The site on this protein-tyrosine-phosphatase poses a mixed chemical problem. Acidic side chains and exposed backbone, much of it in loops, lie beside prolines, arginines and a pair of aromatic rings. A binder has to cover the nonpolar surfaces while compensating the polar groups for any water it displaces.

The target sequence is: MRVLMVCTGNICRSTMAHQVLDEAVAAGGLSGAVRVDSAGVSDEEHGNPIDPRAARVLRAHGHGVPDHRARQVRADELADWDLVLAMTSSHYAALSRLRDRARPGGRAPEIRMFRDFAPQCAHLPEGPGRDKDLPDPWYGDYGDFVDTLAVIERSTPALVDYVRP

The starting design, a helical minibinder of 89 residues, is: MSEAEAERLRREILSNLRQTKAAAQAGDAFRIAKFSHQAYAHAFELGSKEAFHEIHMLRRHFRGKRLGRKEFREAVRRADEVLAKVSAQ

Computed backbone of the complex, before any changes:
């Protein structure tokens, strides 16, 4: 099972979600069966490491900090993924368009909203909706990064169950 | 944090801000993002809320935008303003 986390710049949301799920996969003994990575819909942060506020909140809550370099998702890589997780409805739409442009005859990933796996969203139908958007913490302060990590942490058990063989 | 370590971080912040300005003069959006990110990461490590705020506001002005000639000229002006403010701290 190959899982890709996607946000805009690939330095905050997708990077934190990647780290937390990767740790949970390892703790569950699933590292041989589940692979996790992250990317952005934009190249605006290309080559940049994780945001320093995201790194701090990860450490403060007992997580590792990834050795990360931001990258843009490519259409030609989508066949390599089984599950692509969009942080917002805008990301979902962009990824859907990218999948539609991928070469016919190849594999196509399932695209889900990240918060489809959040307990607070369990009553909502699957698929995009603005009430499932995980806001960009970059424009906020440290507290917004704490809130973002809390959503990621609460969603991760359901993600592990979903991707388990 | 030692005083020598804090002084090193201040030098790194200013160096990266000068490189941000040079990138803006060259119309190089990727280098603007690279050097401004390094600058505010150093400001965050230093614990200077004032320097971090100024650099974050600089980055916020250009984040998520397509940068053309006018935007690059504005980036030069803003990088100069941030350099002056951070140098005075």
């Amino acid at each position: 099972m190959r899982v890709l986390m996607v946000c805009t710049g690939n330095i905050c949301r997708s990077t934190m979600a990647h780290q937390v799920l990767d740790e949970a996969v390892a703790a569950g003994g699933l590292s041989g069966a589940v692979r996790v990575d992250s990317a952005g819909v934009s190249d605006e942060e290309h080559g940049n490491p994780i945001d320093p506020r995201a790194a701090r909140v990860l450490r403060a809550h007992g997580h590792g900090v990834p050795d990360h370099r931001a990258r843009q998702v490519r259409a030609d890589e989508l066949a390599d993924w089984d599950l692509v997780l969009a942080m917002t409805s805008s990301h979902y739409a962009a990824l859907s368009r990218l999948r539609d442009r991928a070469r016919p005859g190849g594999r196509a990933p399932e695209i889900r909203m990240f918060r489809d796996f959040a307990p607070q969203c369990a009553h909502l139908p699957e698929g995009p909706g603005r009430d499932k958007d995980l806001p960009d913490p970059w424009y906020g302060d440290y507290g917004d990064f704490v809130d973002t990590l809390a959503v990621i942490e609460r969603s991760t058990p359901a993600l592990v169950d979903y991707v388990r063989p | 944090m030692s005083e020598a370590e804090a002084e090193r971080l201040r030098r790194e912040i200013l160096s990266n801000l000068r490189q941000t300005k040079a990138a803006a003069q060259a119309g190089d959006a990727f280098r603007i993002a690279k050097f401004s990110h390094q600058a505010y990461a150093h400001a965050f490590e230093l614990g200077s809320k004032e320097a971090f705020h100024e650099i974050h506001m600089l980055r916020r002005h250009f984040r998520g935008k397509r940068l053309g000639r006018k935007e690059f000229r504005e980036a030069v002006r803003r990088a100069d303003e941030v350099l002056a403010k951070v140098s005075a701290q």

All structures and binding outcomes here come from computer modelling, and none has been measured. Each candidate is made from, and compared with, the best design so far, called the reference. Substitutions always refer to the binder.

The first candidate carries H37L in helix 2, where the histidine rests against target N48 and P49 and hydrogen-bonds to the P49 backbone. The prediction is that H37L may render the binder far less potent at binding than the reference. No reliable bound arrangement emerges, so we can only infer that branched leucine is a poor replacement for a flat ring here. The starting design remains the reference.

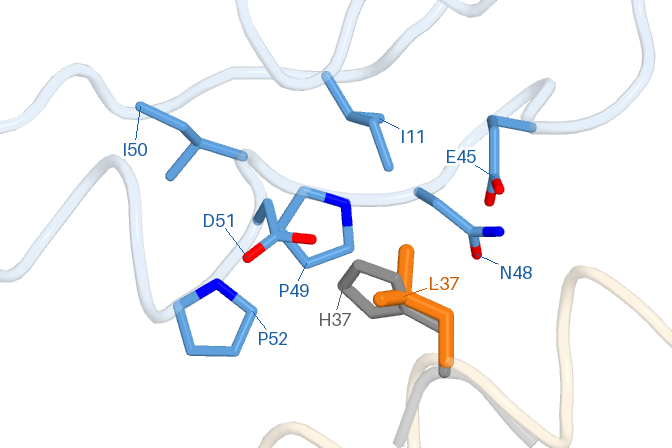
H37L beside target N48, P49 and D51, with the old side chain in gray, the new one in orange and target residues in blue. Each close-up shows one of several predicted models, with close polar atoms joined by dashes; the description keeps to bonds found in a majority of the models.

One helical turn away, A33S changes an alanine whose backbone hydrogen-bonds to target N48. The predicted result: a better binder. The serine hydrogen-bonds to both N48 and the backbone of target E44, suggesting that a small hydroxyl can engage this loop without crowding it. A33S is carried forward.

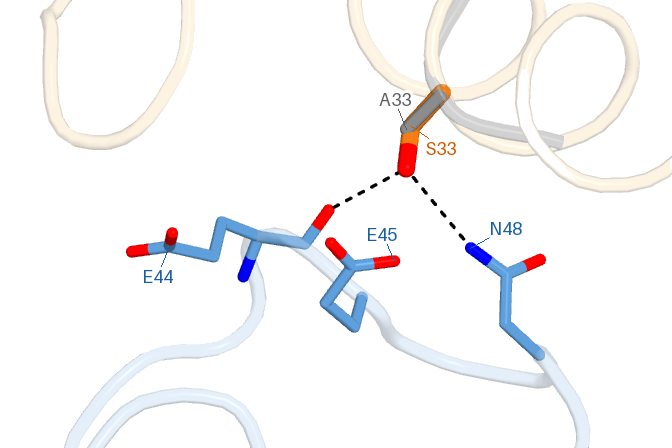
A33S with target E44, E45 and N48.

R63D reverses a charge in the loop after helix 3, where the arginine forms salt bridges with target E45 and D136 and lies against W138 and Y139. For binding to the target, this is computed to be strongly unfavorable, and R63 stays. The candidate cannot be placed with confidence, plausibly because the aspartate is repelled by the target's nearby carboxylates.

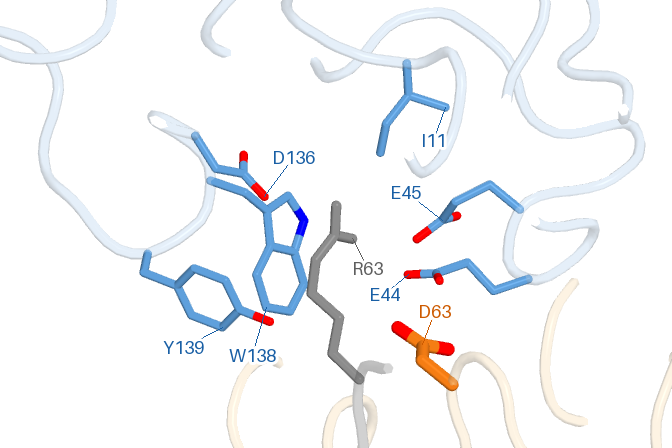
R63D with target E45, D136, W138 and Y139.

The next candidate combines H56Y and R59G in helix 3 with R63V. All three original residues touch target W138; binder H56 also hydrogen-bonds to its backbone, while R59, like R63, pairs with target E45. This variant is predicted to lose much of its affinity and is set aside. It finds no dependable binding position. Removing both arginines may leave E45 without a partner, and glycine can destabilize a helix, but these effects cannot be separated.

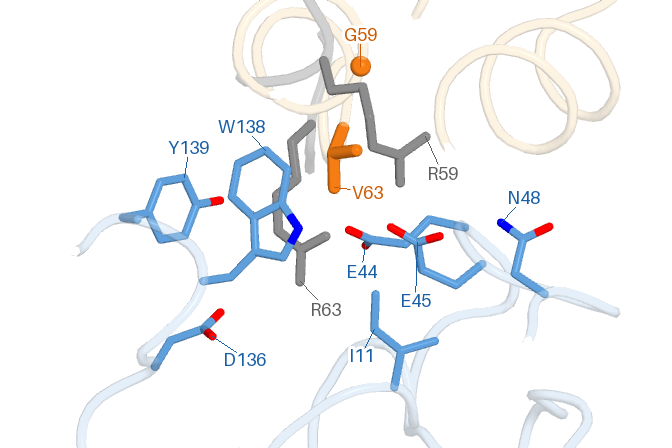
R63V and R59G laid onto the earlier design's pose, near target E45, D136, W138 and Y139.

R63L alone replaces the arginine that reaches target E45, D136, W138 and Y139. In the model, it strengthens binding, and this candidate becomes the reference. Leucine keeps only the contact with W138, so the salt bridges from this position appear dispensable. Exposed ion pairs often yield little net energy, and a nonpolar side chain beside the tryptophan may serve better while binder R59 still attends to E45.

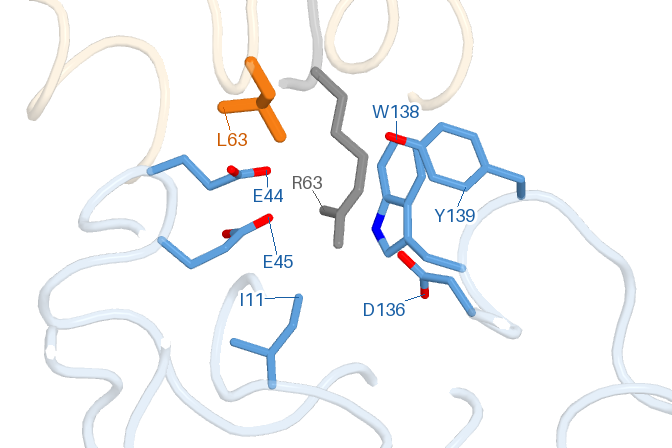
R63L with target E45, D136, W138 and Y139.

H37L now returns alongside S33 and L63, again removing the histidine that meets target N48 and P49. The substitution is expected to leave the binder far less potent at binding, and it is dropped. This time the leucine is seen touching both residues, without the backbone hydrogen bond. Reaching the same neighbours is apparently not enough, and the shape of the contact may matter.

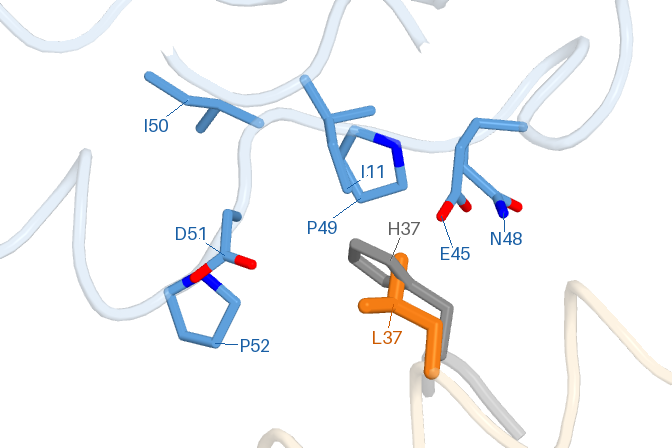
H37L with target N48, P49, I50 and D51.

Y40L, in helix 2, removes a tyrosine that hydrogen-bonds to target D51 and W138 and sits against P52 and W138. The computed verdict: a much worse binder, so Y40 stays. Leucine makes no lasting contact, and the contacts of binder A41 with target P52 and binder R59 with target W138 also vanish. The tyrosine's length and hydroxyl probably tie two parts of the site together.

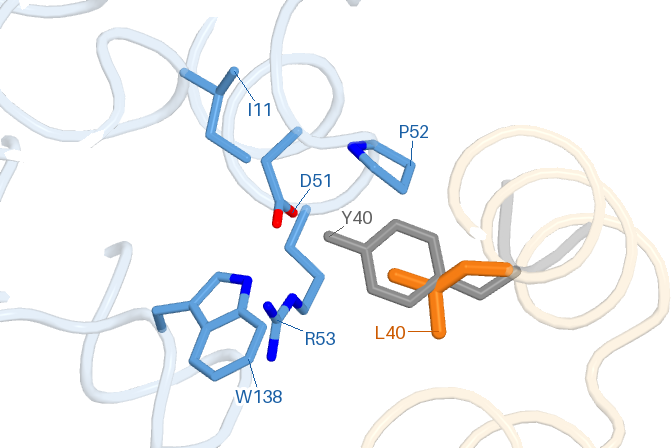
Y40L with target D51, P52 and W138.

F52K and R59A in helix 3 come next, together with L63V. In the reference, binder F52 leans on target R53, R59 pairs with target E45, and both R59 and L63 touch target W138. The combination is predicted to be highly unfavorable and is discarded. No convincing complex forms. The lost salt bridge and reduced nonpolar surface could both contribute, though no single substitution can be blamed.

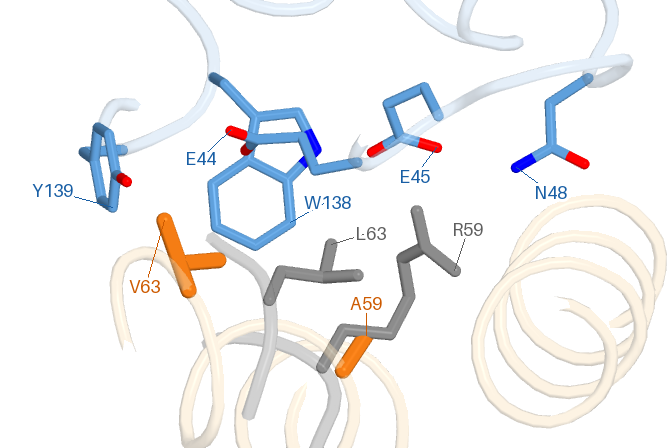
L63V and R59A laid onto the earlier design's pose, near target E44, E45 and W138.

Another candidate alters helix 2 with F30E, K34I and A41S. Binder F30 lies against target D43 and H46, K34 grazes target N48, and A41 touches target P52. The variant loses affinity in the model and is not kept. E30 only brushes H46, I34 skims H46 and N48, and S41 retains the proline contact. A new carboxylate near target D43 is one possible cause, but it is not tested alone.

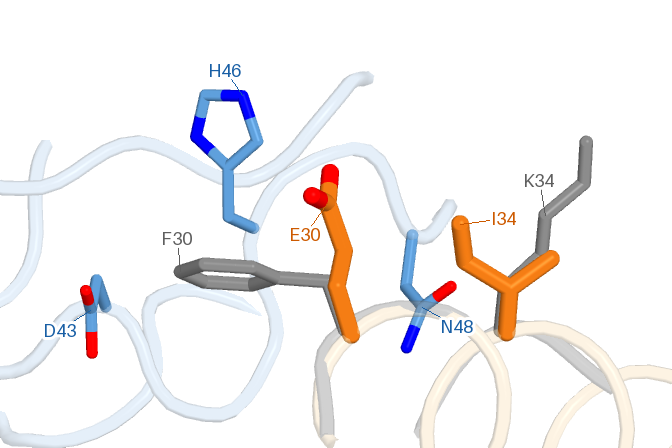
F30E and K34I with target D43, H46 and N48.

F30I, F44H and R60A span helices 2 and 3. Binder F30 meets target D43 and H46, F44 covers target P52, R53 and R56, and R60 lies along target W138 and Y139. Together they leave predicted binding about unchanged, and the reference stands. I30 has no stable partner, H44 keeps P52 and R56, A60 keeps W138, and binder A41 leaves P52. The contacts do not explain why this thinner interface does as well.

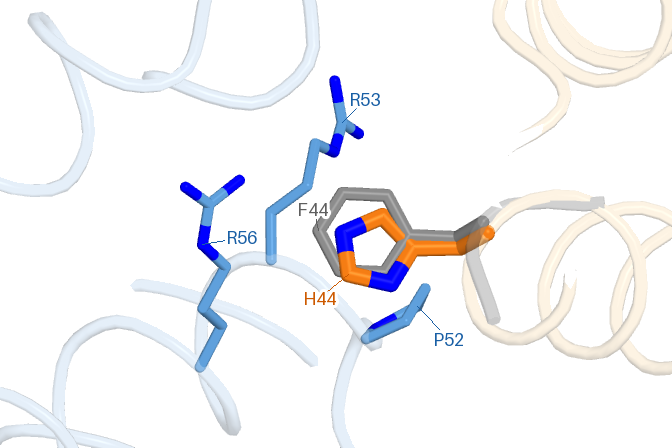
F44H with target P52, R53 and R56.

R59M changes only the helix 3 arginine that pairs with target E45 and rests on W138. By prediction, it makes the binder far less potent at binding, so R59 is retained. The model cannot settle on a bound arrangement. Methionine offers a long, flexible chain without a charge, which suggests that the salt bridge matters here in a way it does not at position 63.

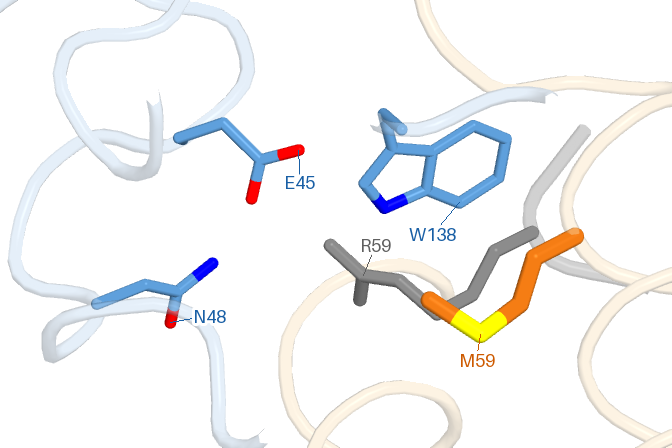
R59M with target E45, N48 and W138.

S33R, Y40F and H56Y each change a hydrogen-bonding residue: S33 bonds to target N48 and the E44 backbone, Y40 to target D51 and W138, and H56 to the W138 backbone. The modelled outcome: a much worse binder, which is not kept. R33 still bonds to both partners, and Y56 bonds to the target Y139 backbone instead. Binder L63 gains contact with Y139, while F30 loses target D43. F40 touches target P52 and R53 but makes neither of the tyrosine's hydrogen bonds. That missing hydroxyl is a reasonable suspect given Y40L, although the other substitutions may share the cost.

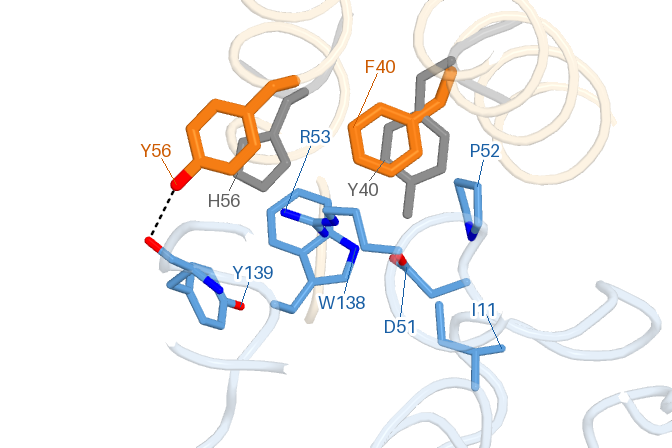
Y40F and H56Y with target D51, P52, R53, W138 and Y139.

F52N replaces the helix 3 ring that lies against target R53. Its computed effect on binding is very unfavorable, and the phenylalanine stays. Asparagine finds no consistent partner, binder Y40 loses its hydrogen bonds to target D51 and W138, and binder A41 leaves target P52. Aromatic faces associate well with arginine, and this one may also hold the binder at an angle that lets Y40 engage.

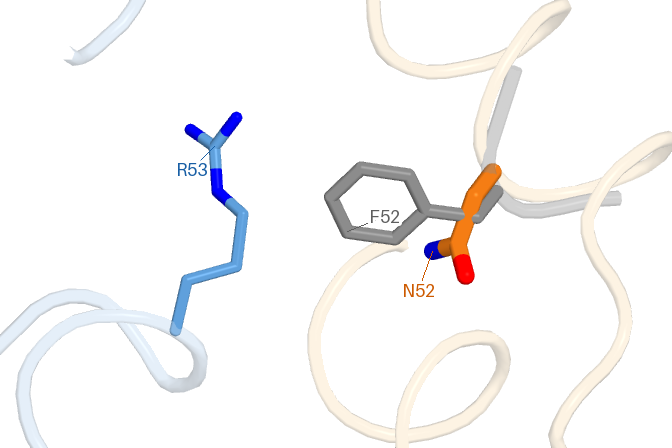
F52N with target R53.

F30H and H37F in helix 2 are joined by D80S in helix 4. Binder F30 touches target D43 and H46, H37 meets target N48 and P49, and D80 has no persistent target contact. This variant is predicted to gain affinity and becomes the reference. H30 keeps H46, S80 stays out of contact, and binder A41 loses target P52. F37 gives up the hydrogen bond to the P49 backbone but spreads across N48, P49 and D51. Set beside H37L, this suggests that a flat ring matters more than that bond, although the gain cannot be assigned to H37F alone.

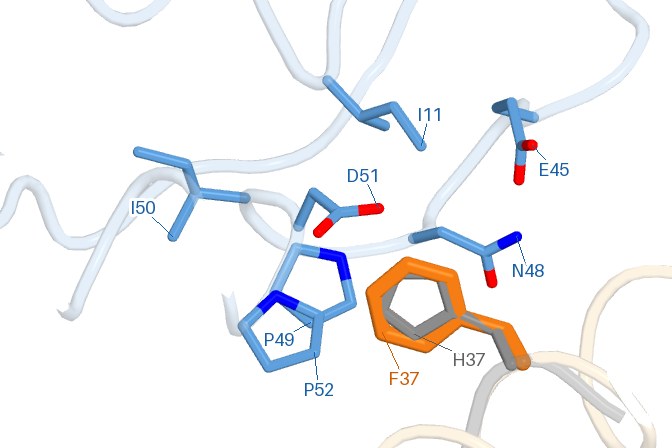
H37F with target N48, P49 and D51.

F44G strips away the helix 2 side chain covering target P52, R53 and R56. It greatly weakens modelled binding and is rejected. Glycine makes no sustained contact, and a new contact between binder Y40 and target D51 does not compensate. Since histidine is tolerated here in combination, the likely costs are the loss of a covering ring and a less stable helix.

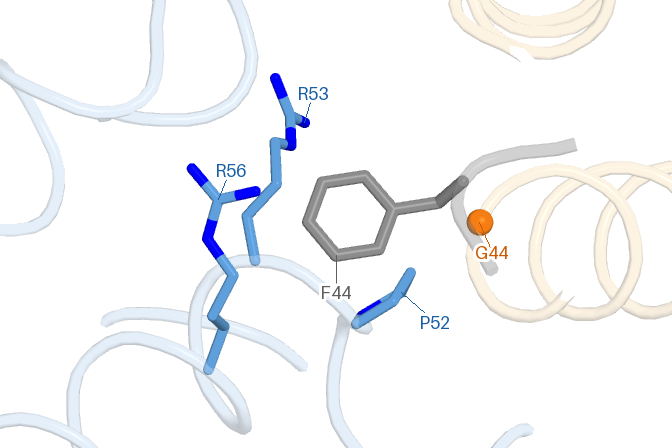
F44G with target P52, R53 and R56.

The best design overall carries F30H, A33S, H37F, R63L and D80S. It is predicted to bind far better than the starting design, with a confidently modelled interface. Its sequence is: MSEAEAERLRREILSNLRQTKAAAQAGDAHRISKFSFQAYAHAFELGSKEAFHEIHMLRRHFLGKRLGRKEFREAVRRASEVLAKVSAQ

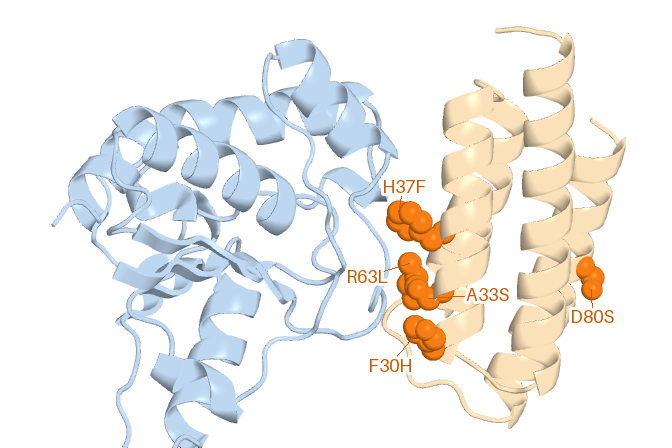
The whole final complex, with the target in pale blue, the binder in pale orange and side chains that differ from the start as orange spheres.

The predictions favor an aromatic face on the binder: F37 over target N48, P49 and D51, Y40 hydrogen-bonding to target D51 and W138, a ring at position 44 over target P52 and R56, and F52 against target R53. Around the target's acidic loop, they favor a small hydroxyl at binder position 33, a positive arginine at 59 for target E45, and leucine at 63, which ends up against target E44. Binder H56 supplies a hydrogen bond to the target W138 backbone, though it is never changed alone, while positions 30 and 60 appear more forgiving.

The predictions argue against leucine at 37 or 40, glycine at 44, asparagine at 52, and removing the charge at 59. They also disfavor a negative charge facing the target's carboxylates, clearly at position 63 and possibly at position 30.